The target is a glyoxalase/fosfomycin resistance/dioxygenase domain-containing protein from Shouchella.

Target sequence: MTMQIIPVFKVTNLAKSKEFYTKRLGFAANDIAADCVAIQKKDAIFHLMERPGSQNAHCRLFVEDIGEFFTERETSLEEWKTLGKLWLSANGQLILAIKDTDGNTIELIEGNQQQLD

Starting antibody Fv, numbered sequentially along each chain: VH: EVQLVESGGGLVQPKGSLKLSCAASGFNFSFRSMNWVRQAPGKGLEWVARIHFILIGGVTYYADSVKDRFTISRDDSQSMLYLQMNNLKTEDTAMYYCVRSNFDYWGQGTSVTVSS VL: DIQMTQSPASLSASVGETVTITCRASGNINGNVAWFQQKQGKSPQLLVYNANNLADGVPSRFSGSGSGTQYSLKINSLQPEDFGSYYCQHRLFIPSTFGGGTKLEIK

This is the structural model for those sequences.
């Protein structure tokens, strides 16, 4: 028996957010309701739900390599600079924090989820 | 298709210098961190150095065994990775592999022999 | 630094057998482990990453498992092409160190 978690990001303009996640970040998208779009990349699934007001949701997405995350896209250096903030953790893991147009954050982290010790 | 092709290996005397090159193709080299890994004859794998991609400032890391003697560098405009090896020792004798950040692709290796 | 202790150093098995290779980390690496296969005269090839994920193109007879400090690579129904050397690697920190290797020989 398995359990599944699907984060829900509230967005003010579903069409614009769908474009951001599909075209800038390379997610696949399925419309599942008039006010809700499922986005997916490999086994990571999120829902974008159209609602008034901004929410600052924050999710961490662990990837093997941040550059691999964008391999299906030709990303210029200039586009990279607009995606978000990039730094190294104390243990040398690359972290890229990406904000969508509503302030929701996906934090891409190289490696597995876990305690550092 | 991802390809990593090393060159520049050879025979060199102790305390000598050698510069290895790795030509990368088939992927966006500028957005990938890169590594050198070596393997002495009949021995296991040893990570040597890593360089992050340029957006993080090209931060470099080295194994203690090569620190202050080896310098990893990259030229993103030409999709080239380099390893400058100075003050070489006989224990540096190995096959040197160019390796992509998640260790998913390895070059064929270039052989370095440090011998009197 | 985290050291990876791999066992056994060598292993002989027949085609069709199931073998297990183990790797012990000197500290908790929380699944940040990869496994590589190296055939004689060839470069290493990635088999498993993040403890239990198969790399693209790797046969399902390979599997990885473990948590904390102890990890294993299992090869079910050994095939002639599986002989060679196997290495574990941690990826929690830089430096990302390798285990000492296991030479798998076919009887």
């Amino acid at each position: 028996m398995t359990m599944q978690i699907i984060p829900v990001f509230k967005v003010t303009n579903l069409a614009k957010s769908k474009e951001f996640y599909t075209k800038r970040l390379g997610f696949a998208a399925n419309d599942i309701a008039a006010d809700c779009v499922a986005i997916q990349k490999k086994d990571a699934i999120f829902h974008l739900m159209e609602r008034p007001g901004s929410q600052n949701a924050h999710c961490r997405l662990f990837v093997e390599d941040i550059g691999e995350f964008f391999t299906e896209r030709e990303t210029s250096l200039e586009e990279w600079k607009t995606l978000g903030k990039l730094w190294l953790s104390a243990n040398g893991q690359l972290i890229l924090a990406i904000k969508d147009t509503d302030g929701n954050t996906i934090e891409l982290i190289e490696g597995n989820q876990q305690q550092l010790d | 298709e991802v390809q990593l092709v090393e060159s520049g290996g050879g025979l060199v005397q102790p305390k000598g210098s050698l510069k290895l090159s790795c030509a990368a193709s088939g992927f966006n080299f500028s957005f990938r961190s890169m590594n050198w890994v070596r393997q002495a004859p009949g021995k296991g794998l040893e990570w040597v150095a890593r360089i992050h991609f340029i957006l993080i400032g090209g931060v470099t890391y080295y194994a203690d065994s090569v620190k202050d003697r080896f310098t990893i560098s990259r030229d993103d405009s030409q999709s080239m990775l380099y390893l400058q090896m100075n003050n070489l020792k006989t224990e540096d004798t190995a096959m040197y592999y160019c390796v992509r950040s998640n260790f998913d692709y390895w070059g064929q290796g270039t052989s370095v022999t440090v011998s009197s | 630094d985290i050291q990876m202790t791999q066992s056994p150093a060598s292993l002989s098995a027949s085609v069709g057998e199931t073998v297990t290779i183990t790797c012990r980390a000197s500290g908790n690496i929380n699944g940040n482990v990869a496994w590589f296969q190296q055939k004689q005269g060839k470069s290493p090839q990635l088999l498993v990453y993040n403890a239990n994920n198969l790399a693209d193109g790797v046969p399902s007879r390979f599997s990885g498992s473990g948590s904390g400090t102890q990890y294993s690579l299992k090869i079910n129904s050994l095939q002639p092409e599986d002989f060679g050397s196997y290495y574990c690697q941690h990826r929690l920190f830089i430096p990302s160190t390798f285990g000492g290797g296991t030479k798998l020989e076919i009887k």

All structures and effects on binding described here are computed, and none has been tested by experiment.

## Mutant 1: light-chain G31M and N32T

The light-chain pair G31M and N32T is disfavored by the calculation relative to the starting design, which serves as the template. Originally, the G31 backbone hydrogen-bonds to target N112, and N32 bonds to that residue's backbone. The mutant cannot be placed reliably on the target, so disruption of these bonds is only a possible explanation.

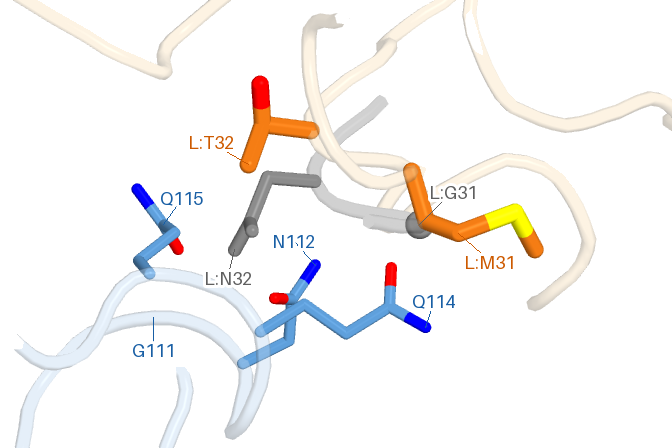
Light-chain G31M and N32T beside target G111, N112, Q114 and Q115, with old side chains gray, new ones orange and target residues blue. Throughout, dashed lines are the polar contacts of just the one model drawn; the text goes by what most predictions agree on, which may be fewer bonds.

## Mutant 2: light-chain N32Y and Y49G

Combining light-chain N32Y and Y49G is predicted to be deleterious. One change puts a bulky ring where a small amide bonds to the backbone of target N112. The other removes a framework ring that rests against target E64. No dependable binding arrangement emerges to show which matters more.

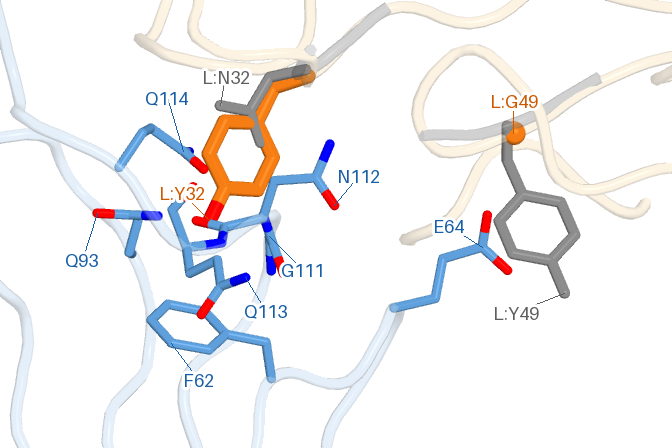
Light-chain N32Y and Y49G, overlaid on the template's pose, with target F62, E64, Q93 and G111 to Q114.

## Mutant 3: heavy-chain R32I, light-chain N30S

With heavy-chain R32I and light-chain N30S, the design comes out behind in the prediction. In the template, the arginine lies along target D65, G67 and E68 and forms a salt bridge with D65, while the asparagine touches target Q114. Isoleucine cannot supply that charge pairing, a plausible cost, though the modeled complex is too uncertain to reveal new contacts.

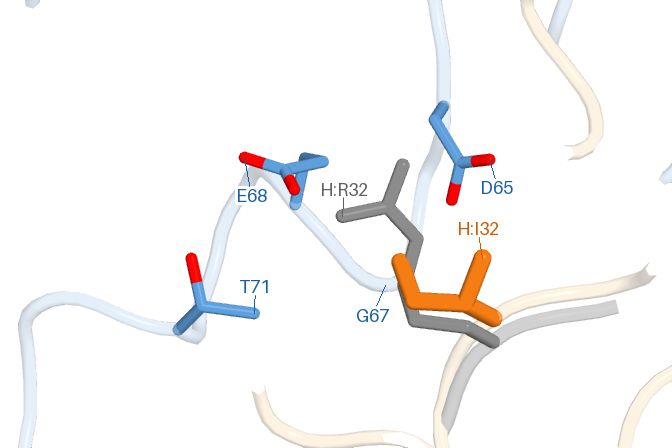
Heavy-chain R32I beside target D65, G67, E68 and T71.

## Mutant 4: heavy-chain F31G and L55F

The calculation disfavors heavy-chain F31G with L55F. Both original residues lean on target W80, with F31 also meeting target T75 and L55 meeting target L77. Glycine gives up a large nonpolar surface, and phenylalanine may fit poorly in the leucine's space. Both ideas are inferences, since the mutant has no well-defined placement.

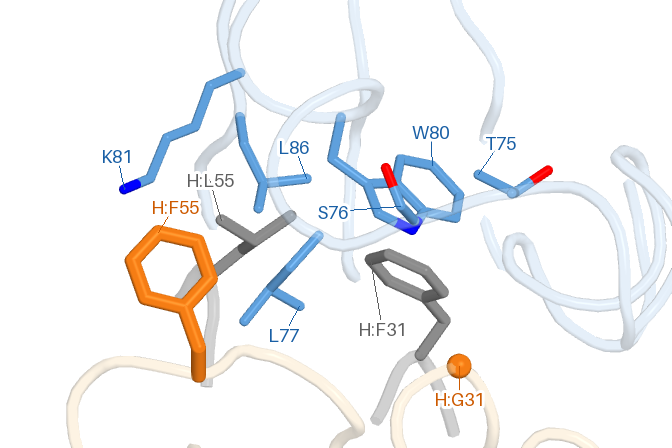
Heavy-chain F31G and L55F near target T75, L77, W80 and L86.

## Mutant 5: heavy-chain V59E, light-chain N50L

Heavy-chain V59E with light-chain N50L is predicted to be deleterious, so the starting design remains the template. V59E puts a charge where valine meets the hydrophobic target L88, and N50L puts a hydrocarbon where asparagine meets the polar target N112. Either mismatch could matter, but the model offers no trustworthy complex to inspect.

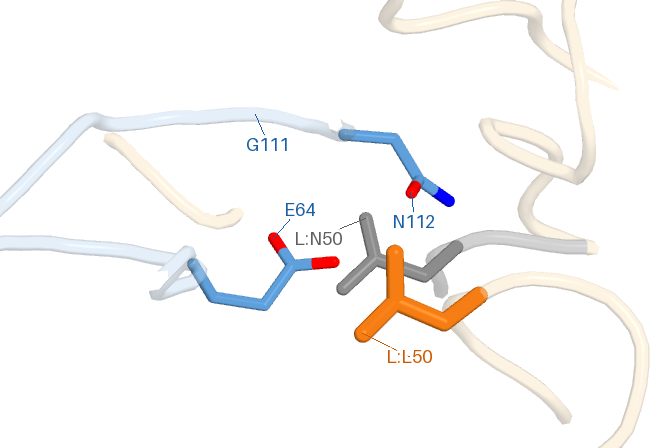
Light-chain N50L near target E64, G111 and N112.

## Mutant 6: heavy-chain H52Y and N102T

The heavy-chain pair H52Y and N102T is favored by the calculation and becomes the new template. Tyrosine keeps the histidine's contacts with target L88 and L94 and adds a hydrogen bond to the backbone of target G92. A longer ring tipped with a hydroxyl seems to suit a nonpolar patch bordered by accessible backbone.

In CDR-H3, threonine stays against target E64 and D65 but gives up the asparagine's hydrogen bond to target E68, which also loses contact with heavy-chain R32. The tyrosine's new bond may explain the gain, though neither change is tested alone.

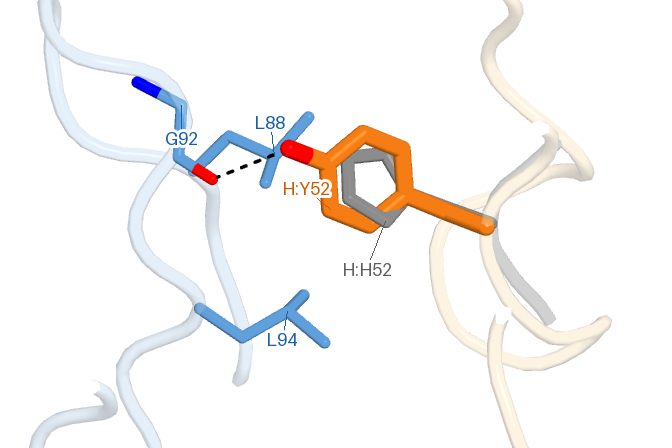
Heavy-chain H52Y with target L88, G92 and L94.

## Mutant 7: heavy-chain R32F, light-chain F93T

Adding heavy-chain R32F and light-chain F93T puts the design behind the updated template in the prediction. The new phenylalanine spreads across target D65, G67, E68 and T71, but the salt bridge to D65 is gone. The light-chain threonine still meets target N91. Broader contact may be a poor substitute for positive charge on an acidic surface.

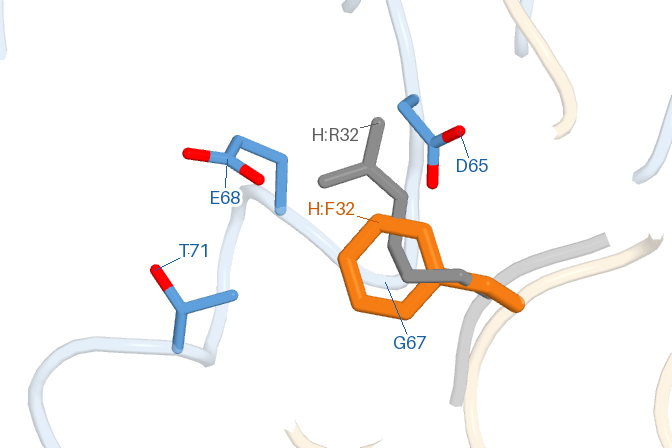
Heavy-chain R32F against target D65, G67, E68 and T71.

## Mutant 8: heavy-chain R32P and R50K

Together, heavy-chain R32P and R50K are predicted to be deleterious. Proline touches target E68 and loses the salt bridge to target D65, while lysine forms one with target E110, which R50 only grazes.

The antibody also shifts. Heavy-chain S33 gains a hydrogen bond to target D65, heavy-chain Y52 leaves target L88 and G92 to bond with E110, and heavy-chain F53 loses target L86. The new polar contacts apparently do not repay these losses.

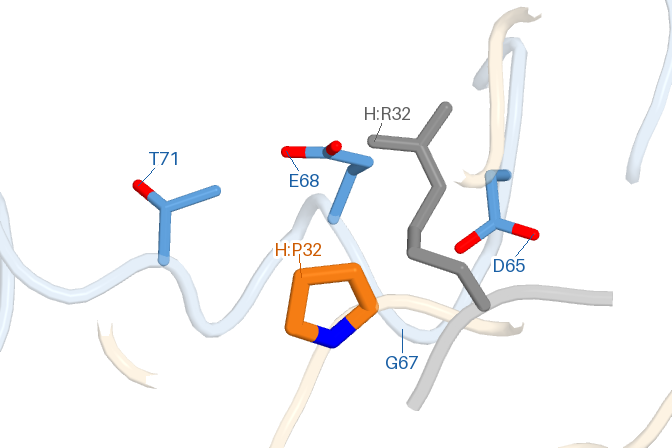
Heavy-chain R32P near target D65, G67, E68 and T71.

## Mutant 9: heavy-chain F53I, light-chain F93T

With heavy-chain F53I and light-chain F93T, the design comes out far ahead in the prediction, and both changes join the template. Isoleucine keeps target W80 and L94 but releases L86, which heavy-chain L55 picks up. Heavy-chain F31 gains target F70 and S76, and the light-chain threonine retains target N91.

Some contacts go: heavy-chain I56 leaves target W87, light-chain N50 leaves target N112, and light-chain N32 loses its bond to the N112 backbone. A smaller residue at heavy-chain 53 may let its neighbors settle around the hydrophobic patch. F93T also appears in mutant 7, but with a different partner, so its share of the gain is unresolved.

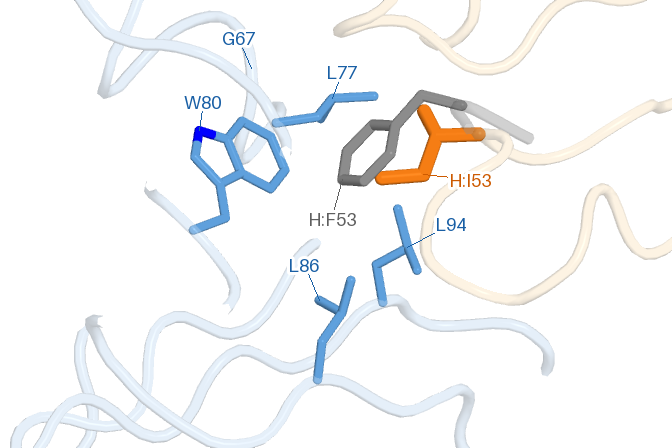
Heavy-chain F53I among target G67, L77, W80, L86 and L94.

## Mutant 10: heavy-chain I54E, light-chain N30K

Heavy-chain I54E with light-chain N30K is predicted to be neutral and is not kept. Heavy-chain 54 makes no consistent target contact with either side chain. The lysine stays against target Q114, trading the asparagine's bond to the Q114 backbone for one from its own backbone to target N112. So small an exchange fits the even result.

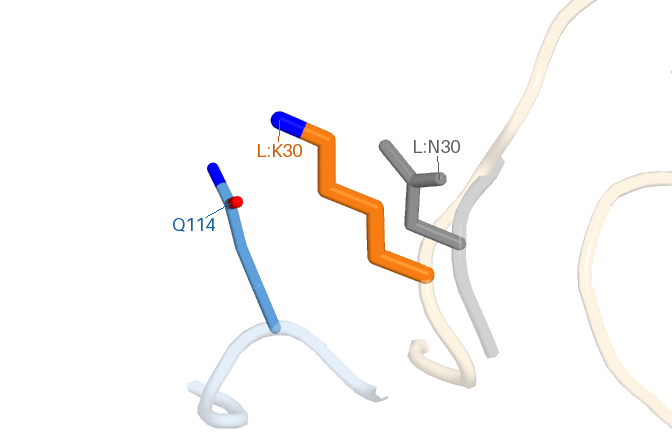
Light-chain N30K beside target Q114.

## Mutant 11: heavy-chain I53L and T102H

The heavy-chain pair I53L and T102H is disfavored by the calculation. Leucine still meets target W80 and L94. Where threonine simply rests on target E64, histidine hydrogen-bonds to the E64 backbone and to target D65 and E110, and heavy-chain D104 no longer sits near the like-charged target E68.

These look like gains, but heavy-chain F31 exchanges target G67 and F70 for T75. That rearrangement, or the cost of stripping water from polar groups, may outweigh the added bonds.

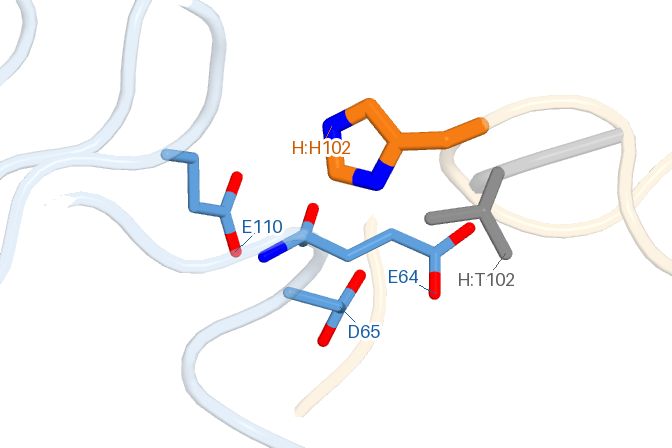
Heavy-chain T102H with target E64, D65 and E110.

## Mutant 12: heavy-chain I53V, light-chain R91L

Pairing heavy-chain I53V with light-chain R91L is predicted to be deleterious. Valine, one carbon smaller, keeps target L94 but no longer reaches W80, and heavy-chain F31 trades target F70 for T75. The backbones of light-chain 91 and 92 both lose hydrogen bonds to target Q115. Losses on either chain could be responsible.

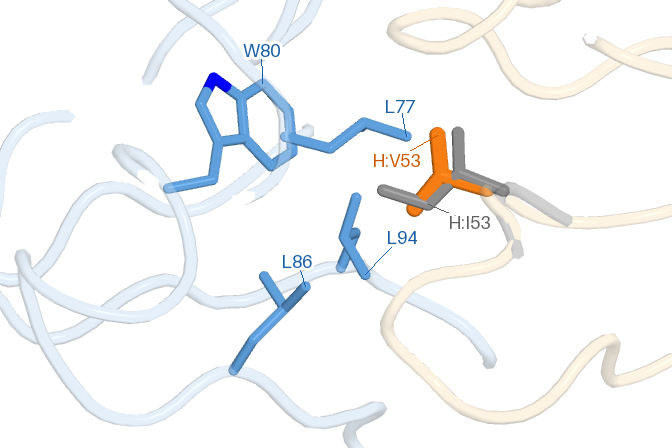
Heavy-chain I53V near target L77, W80, L86 and L94.

## Mutant 13: light-chain N32K and Y49K

Light-chain N32K with Y49K comes out level in the prediction, leaving the template unchanged. K49 adds a salt bridge to the existing contact with target E64. K32 bonds to the backbone of target N112, replacing the asparagine's contacts with N112 and Q115. Light-chain R91 and L92 also lose target Q115, which may cancel the value of the new charge pair.

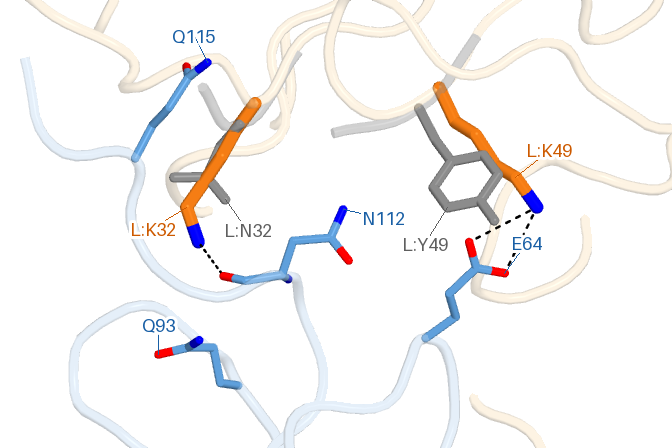
Light-chain N32K and Y49K with target E64, Q93, N112 and Q115.

## Mutant 14: heavy-chain S30V and L55G

The calculation disfavors heavy-chain S30V with L55G. Valine makes fuller contact with target L77 than serine does. Glycine, however, only brushes target L77 and L86, whereas leucine lies against both of them as well as W80 and K81. Heavy-chain I53 also loses target W80, and heavy-chain F31 loses target G67 and F70, suggesting that these hydrophobic side chains support one another.

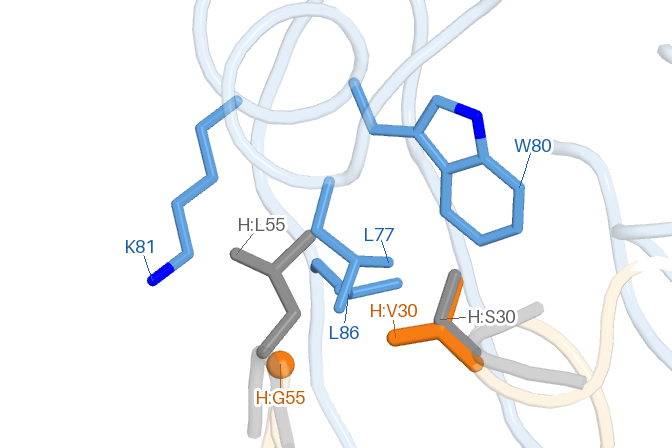
Heavy-chain S30V and L55G near target L77, W80, K81 and L86.

## Mutant 15: heavy-chain L55R, light-chain L92E

The predicted effect of heavy-chain L55R with light-chain L92E is neutral, and neither is carried forward. Arginine keeps contact with target K81 and L86 and hydrogen-bonds to the target backbone at W80, K81, L83 and G84. Glutamate loses the light-chain leucine's hold on target Q115 and only skims N91 and Q93, while heavy-chain F31 gives up target F70, S76 and L77 for T75. The new bonds may roughly balance these losses.

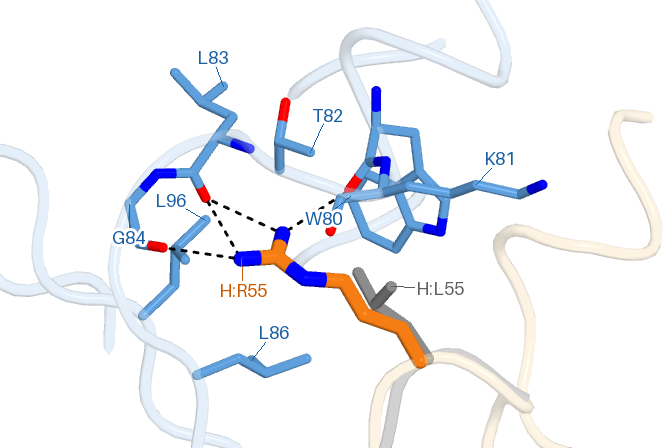
Heavy-chain L55R beside target W80 to G84, L86 and L96.

## Mutant 16: light-chain N30D and N32D

With light-chain N30D and N32D, the design comes out about even in the prediction, and the template stands. D30 trades target Q114 for a bond from its own backbone to target N112. D32 scarcely reaches N112, and the light-chain contacts with target Q115 fall away. In possible compensation, light-chain R91 forms a salt bridge with target E64, and light-chain I94 bonds backbone to backbone with target N91.

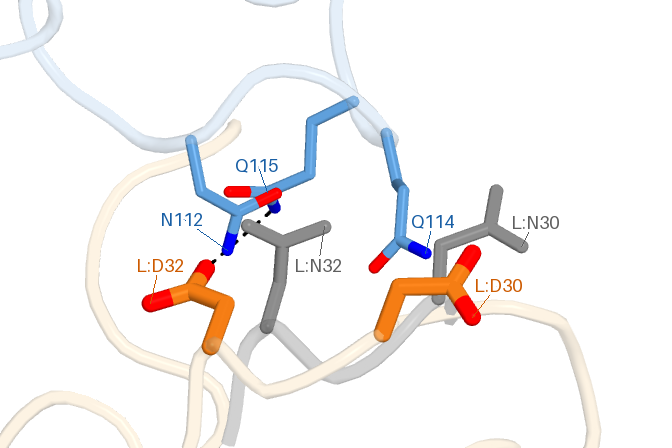
Light-chain N30D and N32D with target N112, Q114 and Q115.

## The resulting design

The best design is mutant 9, carrying heavy-chain H52Y, F53I and N102T and light-chain F93T. It comes out far ahead of the start in the prediction, with moderate confidence in its modeled interface.

Final sequence: VH: EVQLVESGGGLVQPKGSLKLSCAASGFNFSFRSMNWVRQAPGKGLEWVARIYIILIGGVTYYADSVKDRFTISRDDSQSMLYLQMNNLKTEDTAMYYCVRSTFDYWGQGTSVTVSS VL: DIQMTQSPASLSASVGETVTITCRASGNINGNVAWFQQKQGKSPQLLVYNANNLADGVPSRFSGSGSGTQYSLKINSLQPEDFGSYYCQHRLTIPSTFGGGTKLEIK

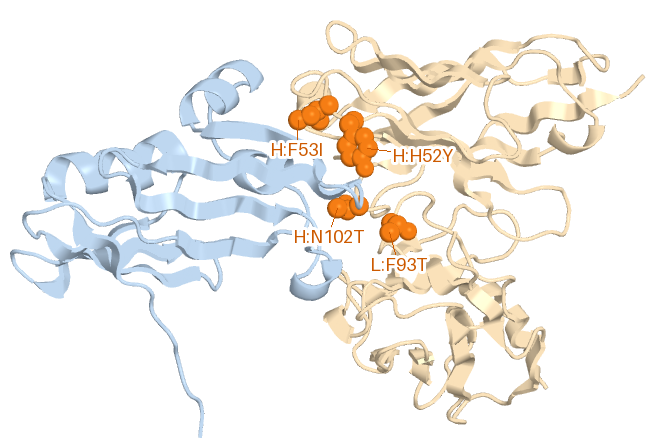
The whole final complex, with the target pale blue, the antibody pale orange and the side chains that differ from the start as orange spheres.

Because the changes come in pairs, preferences at single positions are inferences. The predictions favor a hydrophobic cluster of heavy-chain F31, I53, L55 and I56 over target L77, W80, L86 and L94. Shape appears to matter at heavy-chain 53, where the isoleucine design leads those with phenylalanine, leucine or valine. Heavy-chain 55 seems to need a substantial, nonaromatic side chain, with arginine tolerated in place of leucine. Beside target L88, the favored design has heavy-chain V59 and a tyrosine at heavy-chain 52 that reaches the target G92 backbone.

At the target's acidic E64, D65 and E68, the predictions favor arginine at heavy-chain 32 and small polar residues at heavy-chain 101 and 102. The light chain looks more permissive: threonine suffices at 93, and the final template tolerates charged residues at 30, 32 and 49 without gaining from them.

The predictions argue against replacing contacting rings or leucines with glycine, giving up the salt bridge to target D65, and expecting extra hydrogen bonds to help when the hydrophobic cluster loses its fit.